The starting design is an antibody Fv set against an HTH MarR-type domain-containing protein from Bacteroidota, whose sequence as given may be a single domain.

Target sequence: MTHHSDQRAYFFKIDTTIKKIRSSLQKMLNEQGIDLTVDQWVLVDHISRDEGISQNALAEVTYKDPPTVTRIIDLLEKKGFVERRNAVGDRRKFNIHMTKKGLQVREEAFPIVAEIRRKGWGELNEADYQQFVHIMDSIYNNFNEKE

Starting design: VH: EVQLQESGPSLVKPSQTLSLTCSVTGDSKTSKIQSWIRKFPGNKLEYMGYILLSGFSSYHPSLKSRISITRDTSKNQHYLQLSSVTTEDTATYYCANWLHKYWGEGTLVTVSA VL: DIVLTQSPATLSVTPGDSVSLSCRASQSVGHTLHWYQQKSHESPRLLIKYTDLLESGIPSRFSGSGSGTDFTLSINSVETEDFGMYFCQQRYDVTVTFGGGTKLEIK

Modelled complex:
Amino acid sequence: MTHHSDQRAYFFKIDTTIKKIRSSLQKMLNEQGIDLTVDQWVLVDHISRDEGISQNALAEVTYKDPPTVTRIIDLLEKKGFVERRNAVGDRRKFNIHMTKKGLQVREEAFPIVAEIRRKGWGELNEADYQQFVHIMDSIYNNFNEKE
Amino acid sequence: EVQLQESGPSLVKPSQTLSLTCSVTGDSKTSKIQSWIRKFPGNKLEYMGYILLSGFSSYHPSLKSRISITRDTSKNQHYLQLSSVTTEDTATYYCANWLHKYWGEGTLVTVSA
Amino acid sequence: DIVLTQSPATLSVTPGDSVSLSCRASQSVGHTLHWYQQKSHESPRLLIKYTDLLESGIPSRFSGSGSGTDFTLSINSVETEDFGMYFCQQRYDVTVTFGGGTKLEIK
């Protein structure tokens, strides 16, 4: 075990990288007149891929706390992009569905998100991507609860 | 009211570059993202690619090595270039907005010696 | 690429008949499936967007249904002006694809 290398600076690298990506995406969405924040885009994209997803499942897949997910869904519903339906057997639980207006705003945003993804990846190749995913999965799974 | 009109040569020789212009008039909000589609003899439609207002373009994978879509926002025009054409590129070429509600009239381009 | 398979390839009918045209996707496209009509010497015309939303100016005899991978365009009481080609399209993915088309022709 070496004491002379601080390879663990990767927290700062990850944090600043994602903040920069999110800032660039929000700027482009605003410039294109798309009425979504980055957080709203993330939920809209997930809901469109899994219509009827529960709020709890959304919180899990996005790693967001439930009050944050509720707040974002409230805003999306106010904009007319999604609608809540009560889950079967529990009036306090909701399944989330896309509206037609939400499907359209997703279609309008999708090419812009694709541009940011391509810009960020730049000259990196598929092998780099597979290695990146492996590294990120390894780090992520090291924080799973022990049983 | 949005109108799109394709223009360019109707005859192109094999191995040359097919070059077309789409001119857009009307509501500037609907012209932010523009695309090209073609229809082959036999009524098969093929999406070719799109271009954003920023100039970023994306192409159908089968055309990626031969296609270029560019634009001039000051003229409200966007351009299609397809290199190394063969007779299989004979088609009616359409420009359309991203949501494909507004289409040009189409222009037949024949690739023949 | 998401492959859209339309059936039948040709549908021969008498005006007044009601018909259904099928579009099946190779993977789920949610509700992001659109229908176009193209008559001879014309550009494609958008009929139905997002599975079942009728475009402005399109007669109410046209309707759409389905979700995920299986979609239907229905024409209630076909009129002579309805003969032509019908295409489905998905824009769920960045690589837009069209179905092979269904020709609606007079019997």

Every structure and binding effect described here comes from computation, not measurement. Binder residues carry the prefix H: for the heavy chain or L: for the light chain, and target residues carry none. Numbering runs sequentially along each chain and follows no antibody scheme.

The Fv sits on a helical stretch of the target running from K100 to R118. At one end, L:D52 forms a salt bridge with K100, while L:Y50 lies along K100, L103, Q104 and E107. In the middle, E107 pairs with L:R91 and hydrogen-bonds to L:Y50 and, through its backbone, to H:W98. H:L99 rests on Q104 and E107, and CDR-L3 reaches R106 and F110. The heavy chain surrounds P111, and its CDR-H2 extends to E115 and R118. Each trial makes a change to the incumbent, the best design so far, which at first is this one.

## Trial 1: L:L53→D

With L:L53→D, the binder is predicted to end up binding about as well as before. The CDR-L2 leucine lies against K100, whereas aspartate only grazes it, and the backbone hydrogen bond from L:Y50 to K100 disappears. An acid might seem a natural partner for lysine, but no new salt bridge forms, and K100 already has L:D52. The incumbent stands.

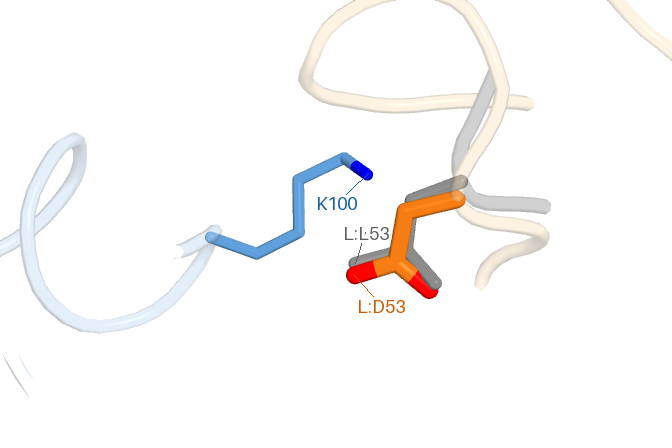
Close-up of L:L53→D beside K100, with the old side chain in gray, the new one in orange and the target in blue. Each close-up shows one of several predicted models, with close polar atoms joined by dashes; the text follows the consensus of the predictions, so the two can differ.

## Trial 2: L:H31→L

L:H31→L makes no real difference to predicted binding. The histidine in CDR-L1 has only glancing contact with E51 and L103. Leucine settles against L103, a suitable nonpolar partner, but L:Y50 loses its backbone hydrogen bond to K100. The new packing brings no net advantage, and the histidine stays.

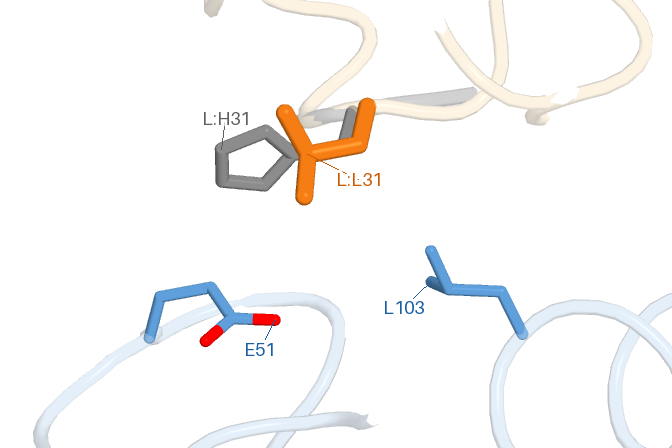
L:H31→L with target residues E51 and L103.

## Trial 3: H:S54→H

For binding to the target, H:S54→H is computed to be inconsequential. The serine in CDR-H2 hydrogen-bonds to E115. The larger histidine instead rests on E31 and hydrogen-bonds to it, while elsewhere L:H34 gains a hydrogen bond to E107. Exchanging one glutamate partner for another appears to be an even trade, and serine is retained.

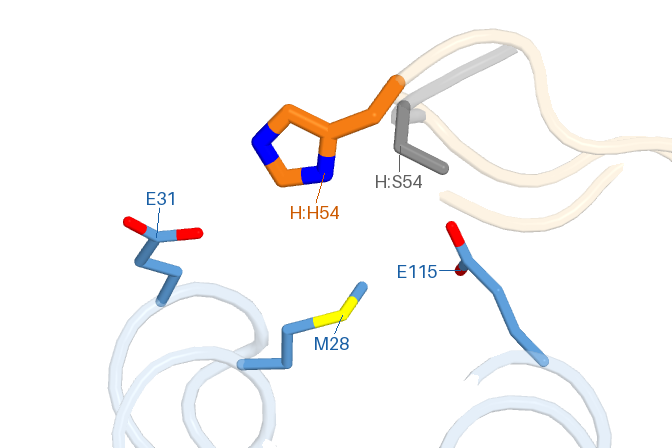
H:S54→H with target residues M28, E31 and E115.

## Trial 4: L:Y92→F

Against the target, the L:Y92→F variant is predicted to perform better than the incumbent. The tyrosine in CDR-L3 engages the target through a backbone hydrogen bond to R106. Phenylalanine preserves that bond and also fits against S48, R49 and R106. In addition, L:H31 now hydrogen-bonds to E51, and L:H34 to E107.

Without the hydroxyl, the ring can presumably nestle closer, with no polar group to accommodate. Arginine suits such a neighbour despite its charge, since both its aliphatic stem and its flat guanidinium group can lie against an aromatic ring. This variant becomes the incumbent.

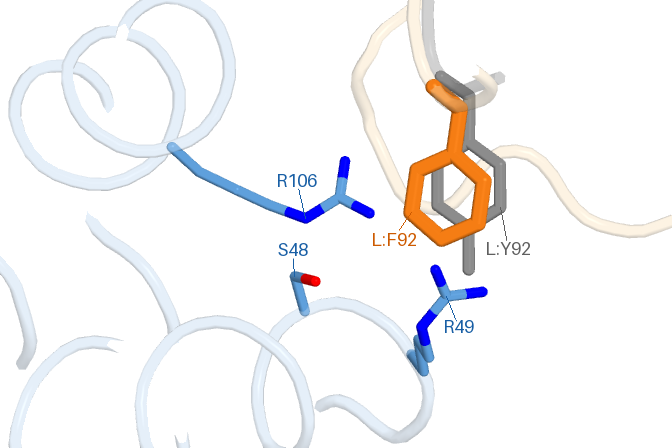
L:Y92→F with target residues S48, R49 and R106.

## Trial 5: L:R91→H

Following L:R91→H, modelled affinity is maintained at the incumbent's level. The arginine in CDR-L3 lies against E107 and forms a salt bridge with it. Histidine keeps the close contact and offers a hydrogen bond instead. This suggests that a well-placed donor can serve the glutamate about as well as a full positive charge. Arginine remains.

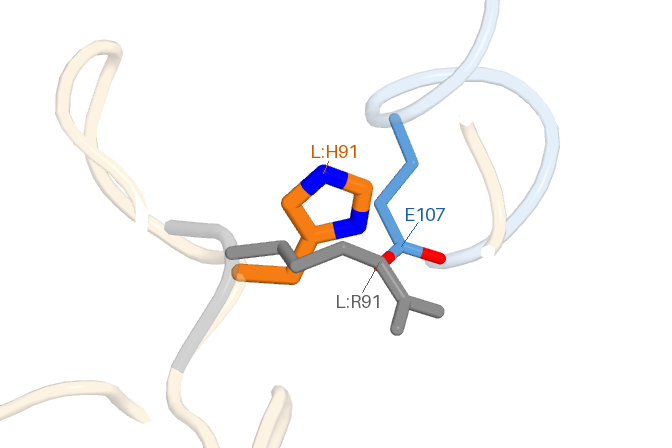
L:R91→H with target residue E107.

## Trial 6: H:L52→M

Compared with the incumbent, H:L52→M produces equivalent predicted binding. This CDR-H2 leucine covers P111, I112 and E115. Methionine, longer and more flexible, covers the same residues and also reaches Q32. Either nonpolar side chain seems adequate for the proline and isoleucine surface, and the extra reach adds nothing evident. Leucine is kept.

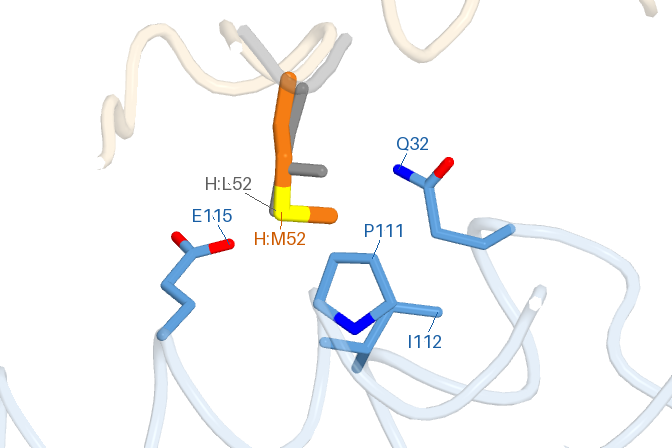
H:L52→M with target residues Q32, P111, I112 and E115.

## Trial 7: L:V94→A

As for L:V94→A, the binder is expected to bind much as it did before. Valine in CDR-L3 touches F110, and the smaller alanine still does, while neighbouring L:D93 picks up a salt bridge with R49. Either valine's extra methyl groups contribute little or the new ion pair makes up for their loss. The incumbent is unchanged.

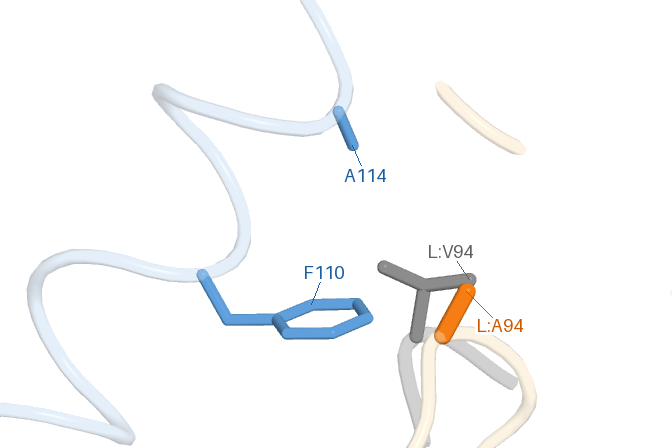
L:V94→A with target residues F110 and A114.

## Trial 8: L:V94→L

L:V94→L makes predicted binding stronger. Where valine meets F110 alone, leucine spans F110 and P111. The improvement comes even though L:H34 gives up its hydrogen bond to E107.

Alanine and valine, which perform alike, both fall short of the proline. The likely advantage of leucine is therefore its length, which lets it cover more of a nonpolar patch on the helix. The new incumbent carries both L:Y92→F and L:V94→L.

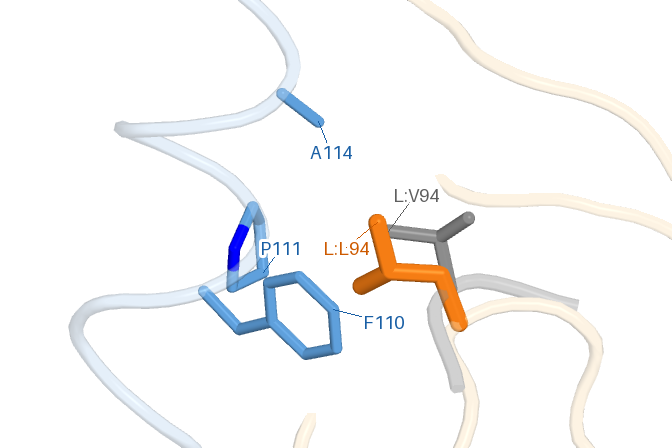
L:V94→L with target residues F110, P111 and A114.

## Trial 9: L:H31→L

On this incumbent, L:H31→L is predicted to be inconsequential for binding. The setting differs from trial 2, because the histidine now has a hydrogen bond to E51 to lose. Leucine gives it up and again leans on L103. The position lies within reach of both an acidic and a nonpolar residue, and either pairing seems to serve. Histidine stays.

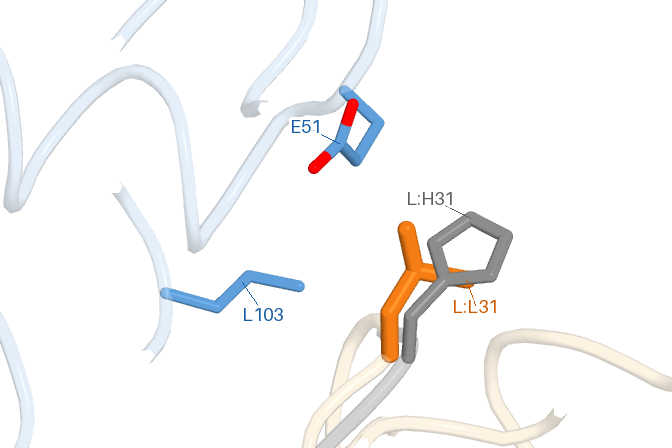
L:H31→L on the current incumbent, with target residues E51 and L103.

## Trial 10: H:L99→P

The H:L99→P variant is computed to perform worse against the target than the incumbent. The leucine in CDR-H3 lies across Q104 and E107, whose side chains offer nonpolar stems beneath their polar tips. Proline hardly reaches E107 and leaves Q104. Contact is also lost between L:T32 and E107, and between H:F56 and A114.

Proline is shorter and restricts the backbone, so the decline may reflect both missing surface and a shift in how the Fv sits. The change is discarded.

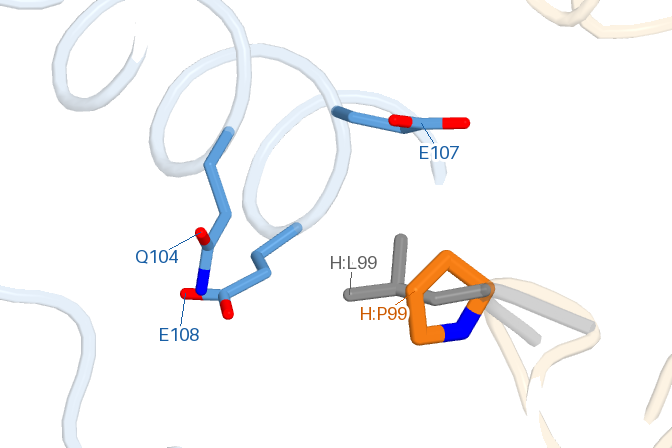
H:L99→P with target residues Q104, E107 and E108.

## Trial 11: H:L53→K

After H:L53→K, predicted affinity holds level with the incumbent's. This leucine, in CDR-H2, merely brushes Q32, and lysine finds no lasting contact with the target. The position seems too peripheral for a switch from nonpolar to charged to matter. Leucine remains.

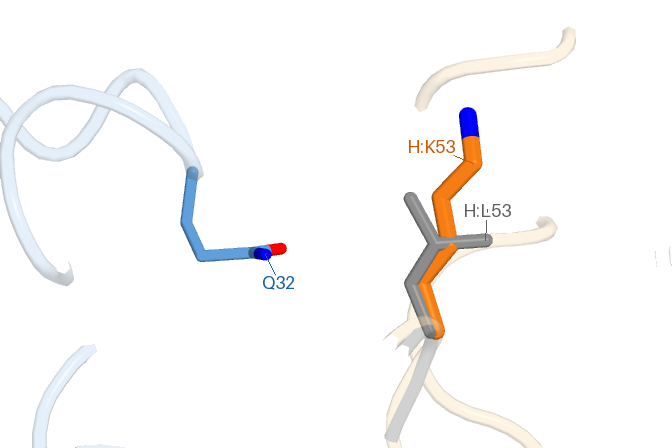
H:L53→K with target residue Q32.

## Trial 12: H:F56→P

H:F56→P produces modelled binding comparable to the incumbent's. The phenylalanine in CDR-H2 spreads over A114, E115 and R118. Proline retains only E115, and the hydrogen bond from H:S54 to that residue is lost as well. The contacts do not explain why so much can go without a penalty, although this end of the site may simply contribute little. Phenylalanine is retained.

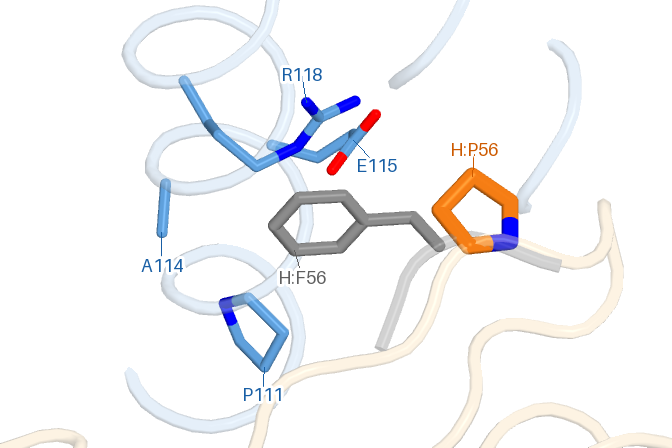
H:F56→P with target residues P111, A114, E115 and R118.

## Trial 13: L:F92→L

With L:F92→L, the binder is predicted to end up binding worse. Leucine maintains the backbone hydrogen bond to R106 but loses the ring's snug contact with S48, R49 and R106. L:H31 gains packing against E51 and L:D93 forms a salt bridge with R49, yet these do not compensate.

Nonpolar character alone is evidently insufficient, and the flat shape of phenylalanine probably matters. The incumbent stands.

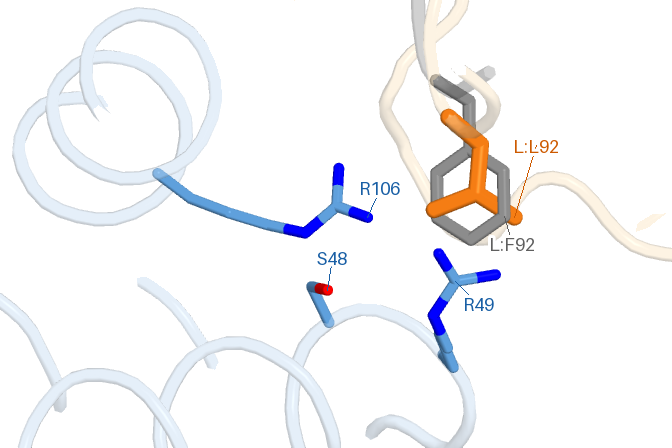
L:F92→L with target residues S48, R49 and R106.

## Trial 14: L:L53→D

Applied to the present incumbent, L:L53→D leaves predicted binding essentially unchanged. This time aspartate rests against K100 as leucine does, but it still forms no salt bridge. Together with trial 1, this suggests that placing another acid near the lysine is not enough to help. Leucine stays.

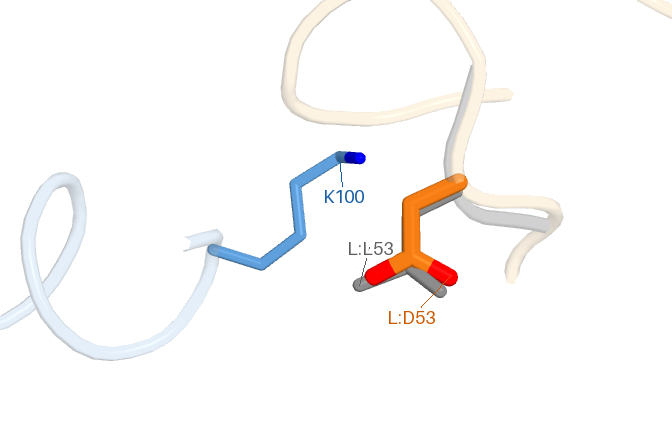
L:L53→D on the current incumbent, with target residue K100.

## Trial 15: L:F92→E

For binding to the target, L:F92→E is predicted to be severely harmful. Glutamate only skims S48, R106 and F110, losing both the ring's packing and the backbone hydrogen bond to R106. The hydrogen bond from L:H31 to E51 also disappears, as does the contact of H:F56 with A114.

Although R49 and R106 are close by, neither forms a salt bridge with the new acid. Tyrosine and leucine at least hold the backbone bond, so its loss, along with an unpaired charge at the interface, may explain the size of the drop. Phenylalanine is kept.

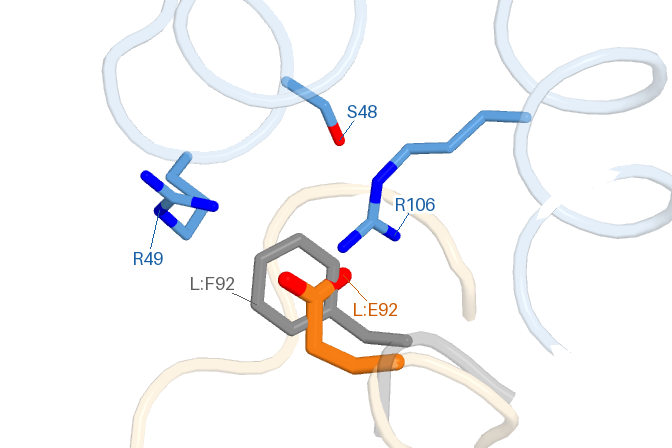
L:F92→E with target residues S48, R49 and R106.

## Trial 16: H:S54→N

Against the target, the H:S54→N variant is expected to perform on par with the incumbent. Asparagine loses the serine's hydrogen bond to E115 and makes only faint contact with M28 and E115. As in trials 3 and 12, that bond appears dispensable, perhaps because water can replace it at the rim of the interface. Serine remains.

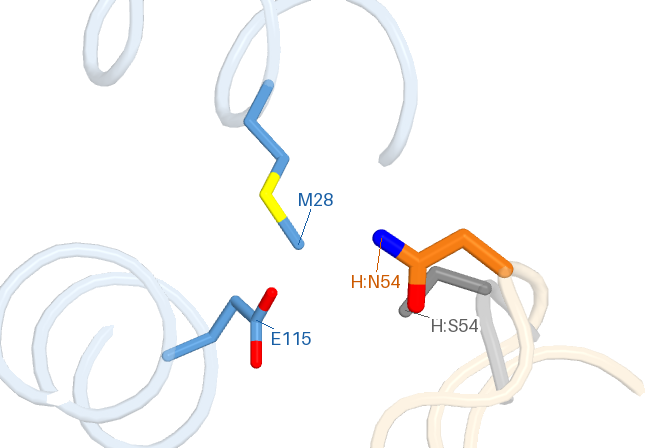
H:S54→N with target residues M28 and E115.

## The resulting design

The best design overall is the one from trial 8, which differs from the start by L:Y92→F/L:V94→L. It is predicted to bind better than the starting Fv, and its interface is modelled with confidence.

Final design: VH: EVQLQESGPSLVKPSQTLSLTCSVTGDSKTSKIQSWIRKFPGNKLEYMGYILLSGFSSYHPSLKSRISITRDTSKNQHYLQLSSVTTEDTATYYCANWLHKYWGEGTLVTVSA VL: DIVLTQSPATLSVTPGDSVSLSCRASQSVGHTLHWYQQKSHESPRLLIKYTDLLESGIPSRFSGSGSGTDFTLSINSVETEDFGMYFCQQRFDLTVTFGGGTKLEIK

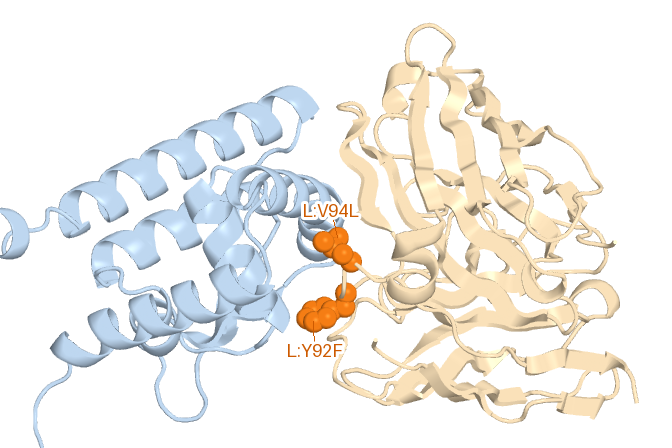
The whole final complex, with the target in pale blue, the binder in pale orange and the side chains that differ from the start as orange spheres.

## What the target asks of a binder

The predictions favor well-fitted nonpolar side chains in CDR-L3 and CDR-H3. At L:92 they favor phenylalanine, with its ring against S48, R49 and R106 and its backbone bonded to R106. Tyrosine and leucine do less well, and glutamate does far worse. At L:94 they favor leucine, long enough to cover both F110 and P111. At H:99, leucine across Q104 and E107 is preferred to proline.

These positions flank a polar centre at E107, where L:91 can be arginine or histidine. L:Y50 and H:W98 also hold that residue, L:D52 pairs with K100, and H:Y50 covers P111, but these binder positions are never varied, so their importance is inferred from structure alone.

The changes tried at L:31, L:53, H:52, H:53, H:54 and H:56 leave predicted binding about level, which suggests some freedom there. The things to avoid are giving up the phenyl ring at L:92, putting proline at H:99, and assuming that an acid will help simply because a lysine or arginine lies nearby.